Interviewer: The target is the exodeoxyribonuclease 7 small subunit from Micrococcales: MESEGTTSEPQELPEDIQALGYEEARDQLFSIVQTLERNQSGLEESIALWERSELLARRCEQWLDGARVRLDRALERQQDVPEESSSQD

The starting antibody Fv, numbered sequentially along each chain, is: VH: QVQLVQSGAEVKKPGASVKVSCKASGYTFTAYSIHWVRQAPGQGLEWMGYIGPNGGITKYNEKFKGKATMTSDTSASTAYMELSSLRSDDTAVYYCARINGSPYSDDYWGQGTTVTVSS VL: DIVMTQSPSTLSASVGDRVTITCKASQSVVLFLAWYQQKPGKAPKLLISDASSLASGVPSRFSGSGSGTEFTLTISSLQPDDFATYFCQQSYEAPYTFGQGTKLEIK

The predicted pose of the binder on its target:
Amino acid sequence: MESEGTTSEPQELPEDIQALGYEEARDQLFSIVQTLERNQSGLEESIALWERSELLARRCEQWLDGARVRLDRALERQQDVPEESSSQD
Amino acid sequence: QVQLVQSGAEVKKPGASVKVSCKASGYTFTAYSIHWVRQAPGQGLEWMGYIGPNGGITKYNEKFKGKATMTSDTSASTAYMELSSLRSDDTAVYYCARINGSPYSDDYWGQGTTVTVSS
Amino acid sequence: DIVMTQSPSTLSASVGDRVTITCKASQSVVLFLAWYQQKPGKAPKLLISDASSLASGVPSRFSGSGSGTEFTLTISSLQPDDFATYFCQQSYEAPYTFGQGTKLEIK
Repeated sequence: MESEGTTSEPQELPEDIQALGYEEARDQLFSIVQTLERNQSGLEESIALWERSELLARRCEQWLDGARVRLDRALERQQDVPEESSSQD
Repeated sequence: QVQLVQSGAEVKKPGASVKVSCKASGYTFTAYSIHWVRQAPGQGLEWMGYIGPNGGITKYNEKFKGKATMTSDTSASTAYMELSSLRSDDTAVYYCARINGSPYSDDYWGQGTTVTVSS
Repeated sequence: DIVMTQSPSTLSASVGDRVTITCKASQSVVLFLAWYQQKPGKAPKLLISDASSLASGVPSRFSGSGSGTEFTLTISSLQPDDFATYFCQQSYEAPYTFGQGTKLEIK
């Protein structure tokens, strides 16, 4: 069952998932989770819903990760500004 | 309140082009996609495509590739759809909509823009 | 493209009747199916999302059911305000196709 050295899945999300903004993906994800919690779907539909929810979750993570990177870069540029060290003198 | 307000009706001759606008208000424009749907007289609804948030990924129904061009101006919170090389069978009402397909967010539709193509 | 086929194309019924409208997909759309109501000269209005979830402000006499390839919209007690054309739309896979519509005429 275990496979060596191939656990990486450089996940290319489907285009229609990749097109979603954070709020769109979040809303769709919550809807699917709520549907799965109601346990009203057949087995095949539940599997398809779960698969879609995983894609949406990864989209949300992409968005949040991208925001974190942009914030970190902005903070790093501010950290390069010297403290009060001018020769006010 | 979320609102989509479209530009007014247009009468065009065959061969011309038209650019329909869809101004959004009441929400963060760059957070949601805008879809375009057409309805020819006496006919059903036809999905044309979307433009993603912040002028991102566009997706066209293959039927409208080369006919429709979807763009947006995020500073004006406005989506646009341009129809080129108009023909009489392009006569229709064109709707913009913020469609989520989720019970956590309602749909919001523009009032529609009638484009009439006649010689 | 996923073809959405509605039946019937036209339906006549009386106030108080229970009516059903069917939407069939050419392949599974799981639960990604919406129902819209459209009155002449107006934009479509969302009734049902995710096959069975009632949209905000929609009367409880409307309900949706189904999954996979077959879906129904039910109006439990038809009211005069329900005269309209109804469309299903799948949102599983682009292009996000609509059914051809069902015109509901009230006798």

Designer: All the structures and outcomes here are computed predictions, not measurements.

Interviewer: The first variant is VH A31H/N100F. Ala31 in CDR-H1 grazes target Gly21, Glu23 and Glu24, while Asn100 in CDR-H3 brushes target Glu24, Asp27 and Gln28. Does it bind more or less avidly?

Designer: More avidly, by prediction, so it becomes the current lead. VH His31 rests against target Glu23 and hydrogen-bonds to it, and the VH Phe100 backbone bonds to target Gln28. VH Ser102 loses a hydrogen bond to the target's Asp27 backbone, while VL Ser53 gains one to target Arg38. Histidine plausibly suits the acidic patch, but neither substitution can take sole credit.

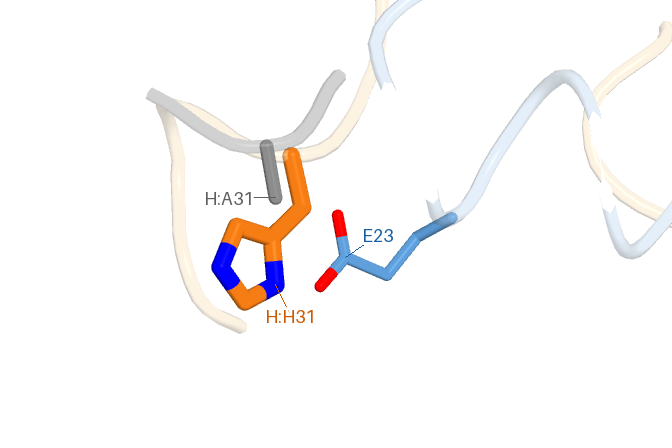
VH A31H beside target Glu23, with the old side chain gray, the new one orange and the target blue. Here and below, any dashes link polar atoms that lie close in one sampled model; only those that persist from model to model count as bonds in the text.

Interviewer: VH Lys59 in CDR-H2 forms a salt bridge with target Glu15. Does the binder attach better after K59H?

Designer: No, it is predicted to attach far less well. The histidine still touches target Glu15, but the salt bridge goes, as does the hydrogen bond from VH Tyr50 to target Asp16. A shorter, mostly neutral side chain probably cannot replace lysine's charge.

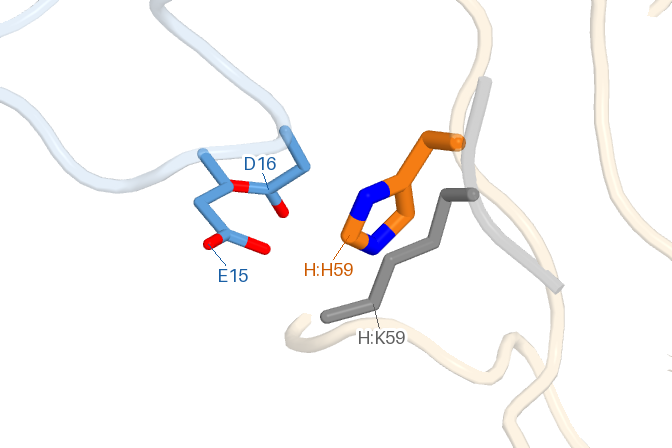
VH K59H with target Glu15 and Asp16.

Interviewer: VH Asn54, also in CDR-H2, has no consistent target contact. Should we expect N54H to improve the binder?

Designer: No, expect a decline. The histidine only skims target Trp63, and the contacts don't explain the loss.

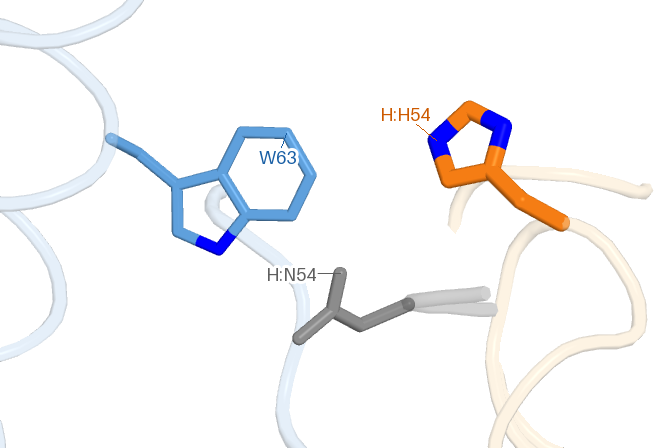
VH N54H near target Trp63, with the old binder overlaid on the new pose.

Interviewer: How would binding shift with VH N54Y plus VL F32Y? VL Phe32, in CDR-L1, sits against target Ile32, Leu49 and Arg52.

Designer: It is predicted to weaken sharply. No reliable binding arrangement emerges, so the new contacts are unknown. A hydroxyl may be unwelcome on that largely nonpolar patch, but the bulkier VH residue could also be responsible.

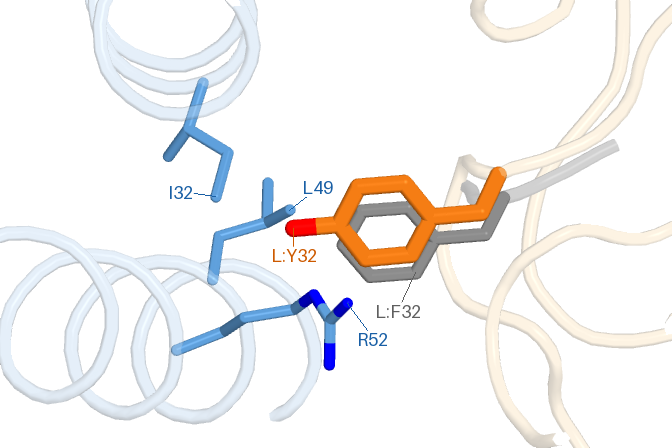
VL F32Y with target Ile32, Leu49 and Arg52.

Interviewer: VL Leu31 in CDR-L1 lightly touches target Thr35, Ser41 and Leu49. Is binding more or less avid after L31S?

Designer: Less avid, the prediction suggests. Serine keeps faint contact with target Thr35 and Leu49. VH Pro53 and Ile57 pick up target Leu20 and Glu15 respectively, but VH Tyr50 loses its bond to target Asp16, and VL Ser67 leaves target Glu45. Leucine's bulk may help seat the whole Fv.

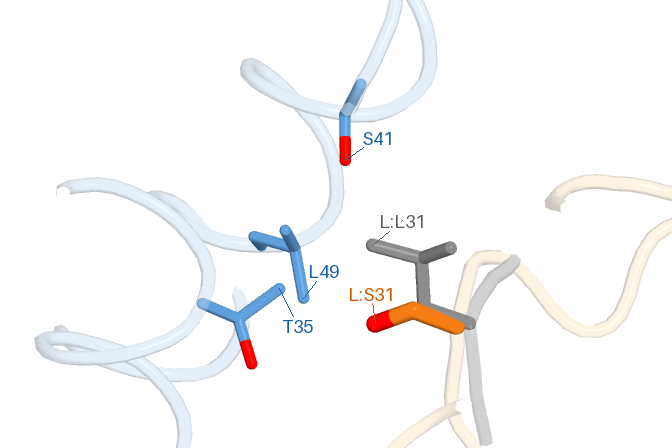
VL L31S with target Thr35, Ser41 and Leu49.

Interviewer: VL Ser52 in CDR-L2 just reaches target Arg38. Does S52N make the binder attach better?

Designer: No, modelled attachment is about as before, and the current lead stays. Asparagine finds no lasting partner, and VL Ser53 loses its hydrogen bond to target Arg38, which suggests that this bond contributes little.

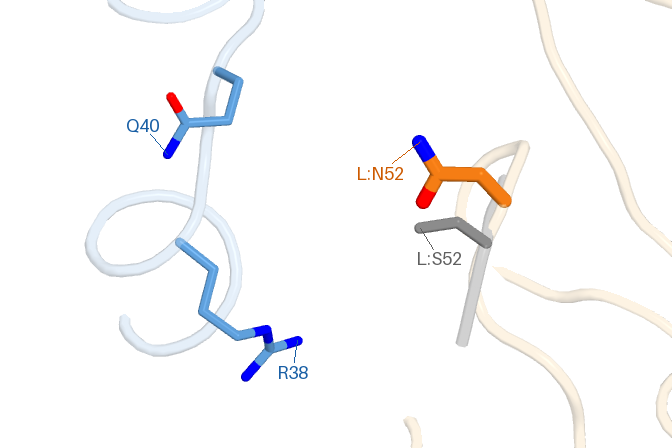
VL S52N near target Arg38 and Gln40.

Interviewer: VL Tyr96 in CDR-L3 hydrogen-bonds to target Asp16. If we introduce Y96H, should we expect improvement?

Designer: No, a decline is expected. Histidine makes no stable contact, probably because it cannot reach as far as tyrosine's hydroxyl. VH Phe100 also loses its backbone bond to target Gln28, and VH Pro103 its packing against target Ser31.

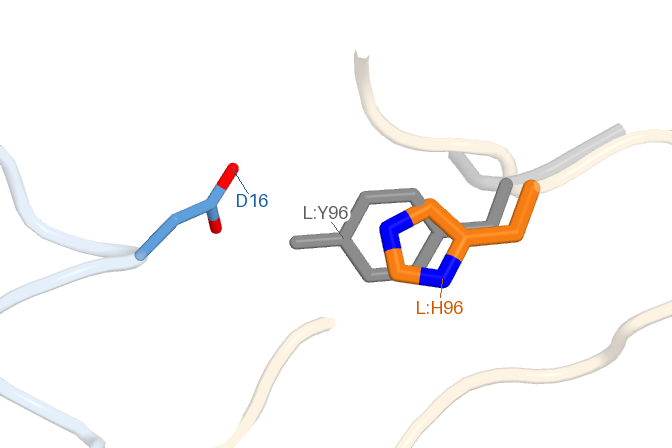
VL Y96H with target Asp16.

Interviewer: VL F32Y/Y96W changes both the ring against target Ile32, Leu49 and Arg52 and that partner of target Asp16. How would binding shift?

Designer: It would likely weaken greatly, and the predicted placement is too uncertain to read. Tryptophan lacks the hydroxyl that bonds to target Asp16. Both variants containing VL F32Y fare badly, which casts suspicion on it, though neither isolates it.

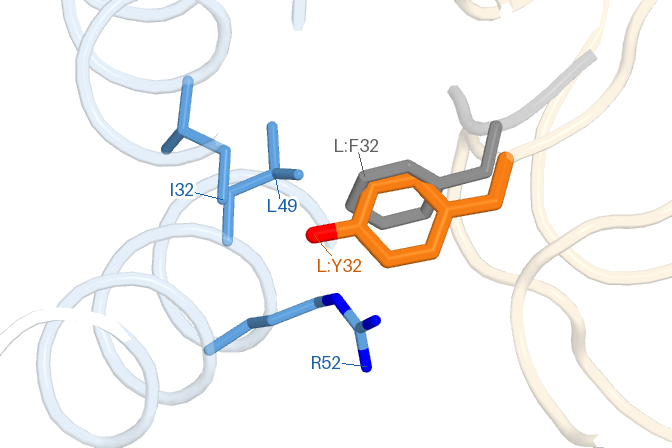
VL F32Y, from the F32Y/Y96W variant, with target Ile32, Leu49 and Arg52.

Interviewer: Take VL F32A alone, on that same patch. More avid or less?

Designer: Far less avid in the prediction, with no dependable pose. This time the loss belongs to VL position 32. Its ring probably supplies packing against target Ile32, Leu49 and the stem of Arg52 that a methyl group cannot.

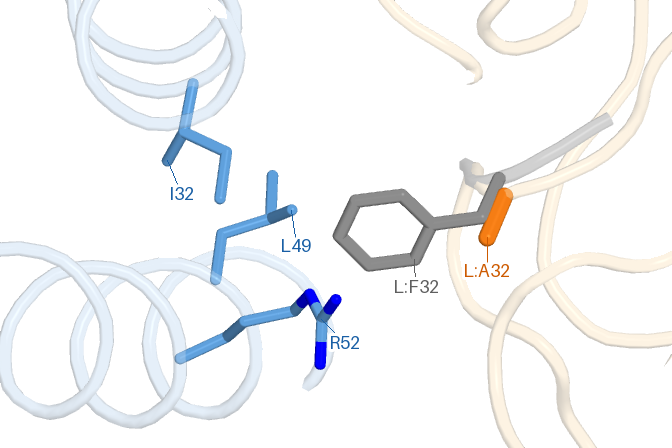
VL F32A with target Ile32, Leu49 and Arg52.

Interviewer: VH Tyr32 in CDR-H1 lies against target Glu23 and Glu24 and hydrogen-bonds to Asp27. Does the binder attach better with Y32H?

Designer: No, it is predicted to attach much less well, and its position becomes uncertain. Histidine's smaller ring presumably cannot cover the glutamates and reach the aspartate at once.

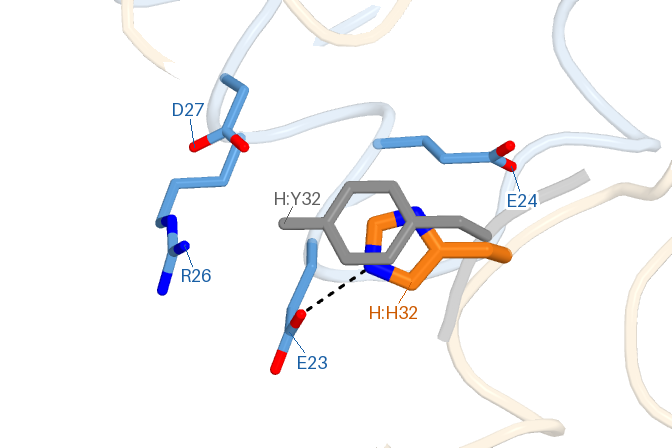
VH Y32H with target Glu23, Glu24, Arg26 and Asp27.

Interviewer: Should we expect improvement from VH Y32E with VL L31S, replacing that tyrosine and the leucine that grazes target Thr35, Ser41 and Leu49?

Designer: No, expect a steep decline. There is no trustworthy pose, but glutamate would probably be repelled by the target's acidic cluster. VL L31S is unfavorable alone, so both may contribute.

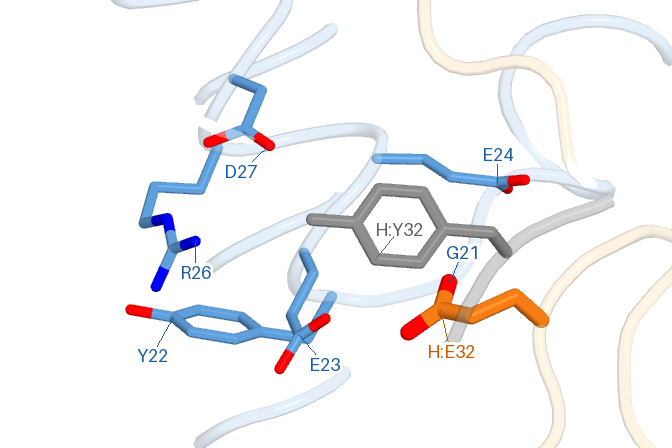
VH Y32E with target residues including Glu23, Glu24 and Asp27.

Interviewer: VH His31 packs against target Glu23 and hydrogen-bonds to it. How would binding shift with H31L?

Designer: It is predicted to weaken substantially. Leucine keeps the packing but cannot make the side-chain bond, suggesting that this glutamate needs a polar partner more than bulk.

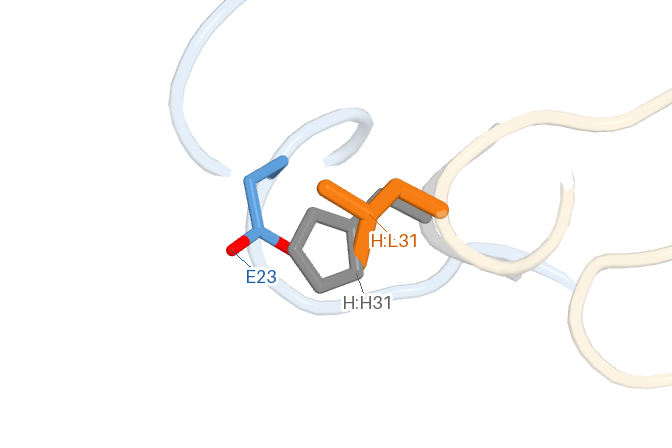
VH H31L with target Glu23.

Interviewer: In CDR-H3, VH Ile99 brushes target Glu24, and VH Pro103 rests on target Ser31. Does I99K/P103V bind more or less avidly?

Designer: Apparently neither: computed binding looks unchanged, so the pair isn't kept. Lysine forms a salt bridge with target Asp27, but valine only grazes target Ser31, and VH Phe100 loses its backbone bond to target Gln28. The gain and losses may cancel.

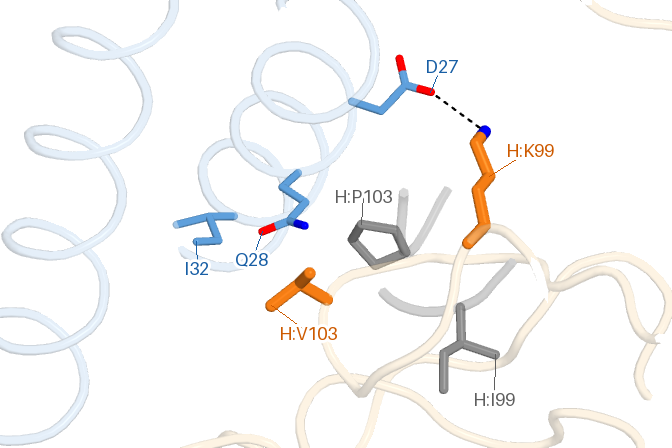
VH I99K/P103V with target Asp27, Gln28 and Ile32, the old binder overlaid on the new pose.

Interviewer: VH Y32K/Y50K replaces the tyrosine on target Glu23, Glu24 and Asp27, plus a CDR-H2 tyrosine that bonds to target Asp16 and packs against it and Ala19. Does it attach better?

Designer: No, less well by prediction. The pose shifts, with VH Lys50 forming a salt bridge to target Glu24 and VH Lys32 landing near the like-charged target Arg26. VL Phe32 gains target Gln28, but VH His31, Ser33 and Ile57 lose contacts with target Glu23, Glu24 and Ala19 respectively. Even on an acidic surface, positive charge seems a poor substitute for these rings.

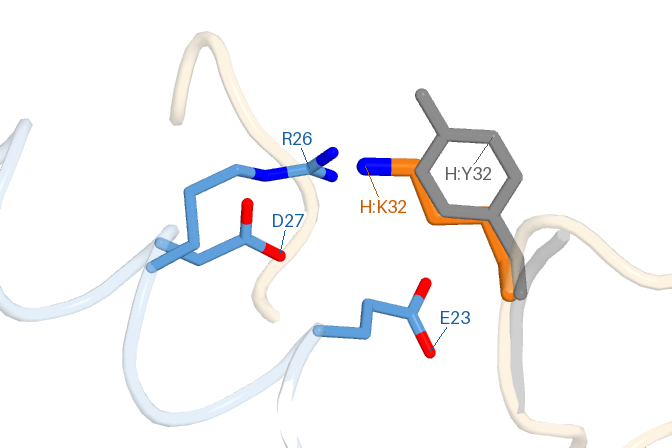
VH Y32K with target Glu23, Arg26 and Asp27, the old binder overlaid on the new pose.

Interviewer: VH Ser33 in CDR-H1 hydrogen-bonds to target Glu24 through both backbone and side chain, and VH Tyr104 in CDR-H3 leans on target Phe30. Should we expect S33V/Y104L to improve things?

Designer: Yes, improvement is expected, and this becomes the current lead. Valine keeps the backbone bond and packs against target Ala19, Leu20 and Glu24, while leucine still meets target Phe30. VH His31 adds bonds to the target backbone at Gly21 and Glu23 and contact with Trp63, though VL Ser67 leaves target Glu45. Valine's nonpolar packing is a plausible reason, but the two substitutions aren't separated.

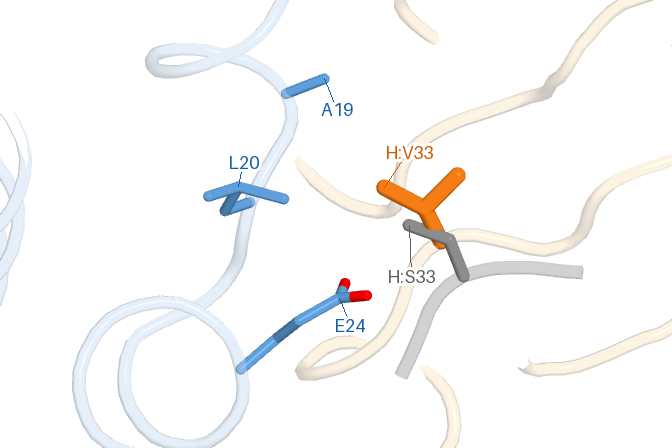
VH S33V with target Ala19, Leu20 and Glu24.

Interviewer: VL Tyr92 in CDR-L3 bonds through its backbone to target Arg52. How would binding shift with Y92D?

Designer: It would likely weaken, according to the prediction. Aspartate forms a salt bridge with target Arg52, and the VL Ser91 backbone bonds to that arginine too, so the contacts don't account for the decline. Perhaps stripping water from the new charge costs more than the pairing returns.

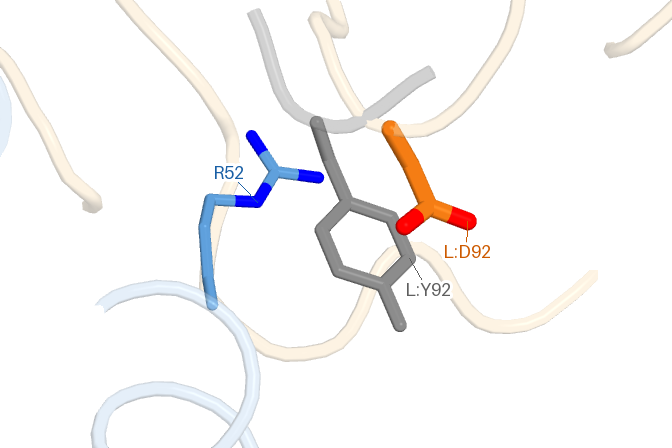
VL Y92D with target Arg52.

Interviewer: VH Val33 nestles against target Ala19, Leu20 and Glu24, and VL Ser53 in CDR-L2 hydrogen-bonds to target Arg38. Is binding more or less avid with VH V33H plus VL S53Q?

Designer: Much less avid, as modelled, with no clear docking position. Histidine may be too large or polar for valine's niche, although the glutamine could share the blame.

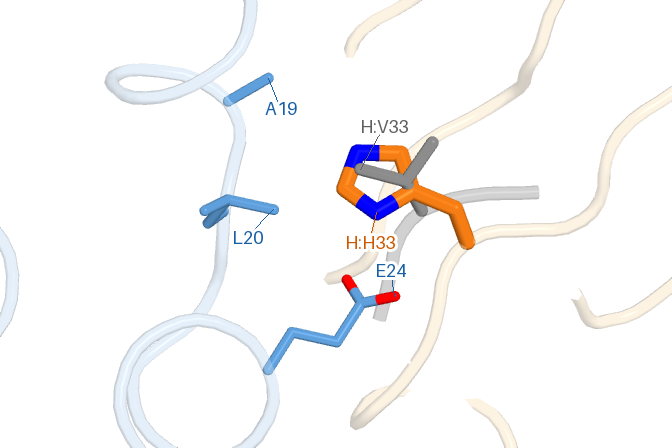
VH V33H with target Ala19, Leu20 and Glu24.

Interviewer: VH Gly55 in CDR-H2 makes no persistent target contact. Does the binder attach better after G55N?

Designer: Yes, it is predicted to attach better, making this the current lead. The new asparagine hydrogen-bonds to the target's Gln18 backbone. VH Asn54 now bonds to the target's Ala19 backbone and Arg59, and VH Tyr50 to its Asp16 backbone. Replacing flexible glycine with a polar side chain may settle the whole loop.

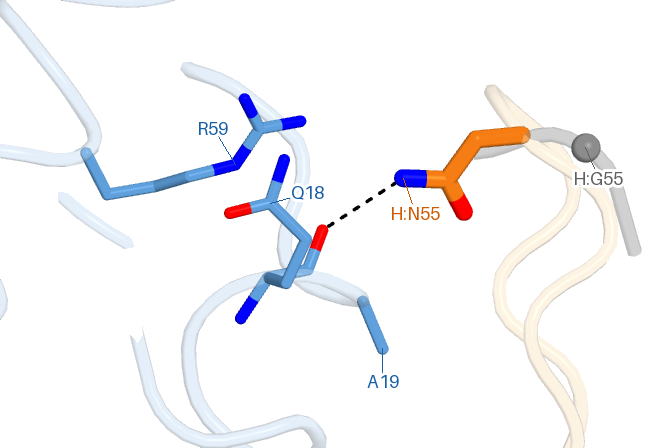
VH G55N with target Gln18, Ala19 and Arg59.

Interviewer: Which design is best overall?

Designer: That one, carrying VH A31H/S33V/G55N/N100F/Y104L with VL unchanged. It is predicted to bind far better than the start, with moderate confidence in the modelled interface. Its sequence is: VH: QVQLVQSGAEVKKPGASVKVSCKASGYTFTHYVIHWVRQAPGQGLEWMGYIGPNNGITKYNEKFKGKATMTSDTSASTAYMELSSLRSDDTAVYYCARIFGSPLSDDYWGQGTTVTVSS VL: DIVMTQSPSTLSASVGDRVTITCKASQSVVLFLAWYQQKPGKAPKLLISDASSLASGVPSRFSGSGSGTEFTLTISSLQPDDFATYFCQQSYEAPYTFGQGTKLEIK

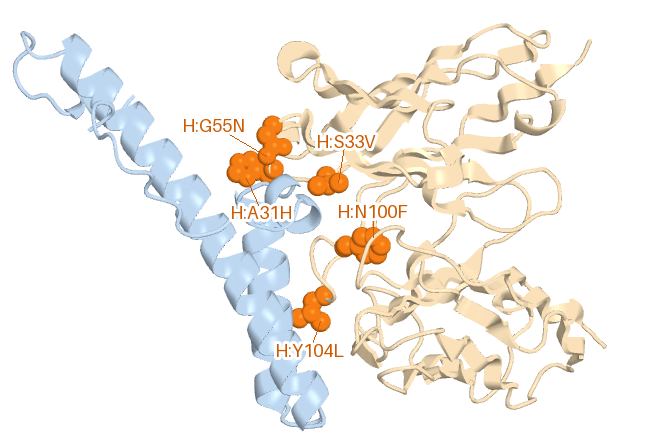
The final complex, with the target pale blue, the binder pale orange and side chains that differ from the start as orange spheres.

Interviewer: What does this target want from a binder?

Designer: The predictions favor hydrogen-bonding rings along its acidic stretch: VH His31 at target Glu23, VH Tyr32 across target Glu23, Glu24 and Asp27, and VH Tyr50 and VL Tyr96 at target Asp16. They also favor a long, positive side chain at VH 59 for target Glu15 and Asp16, and asparagines at VH 54 and 55 for the target backbone.

For nonpolar packing, they favor VL Phe32 against target Ile32 and Leu49, with VL Leu31 alongside. Compact VH Val33 appears to suit target Ala19 and Leu20, though its benefit, like that of VH Phe100 and Leu104, is seen only in combination.

They argue against shrinking or charging the interface aromatics at VH 32 and VL 92, shortening those at VL 32 and 96, or putting leucine at VH 31. Avoid trading an established fit for a salt bridge, since none of the variants that add a charged side chain improves predicted binding.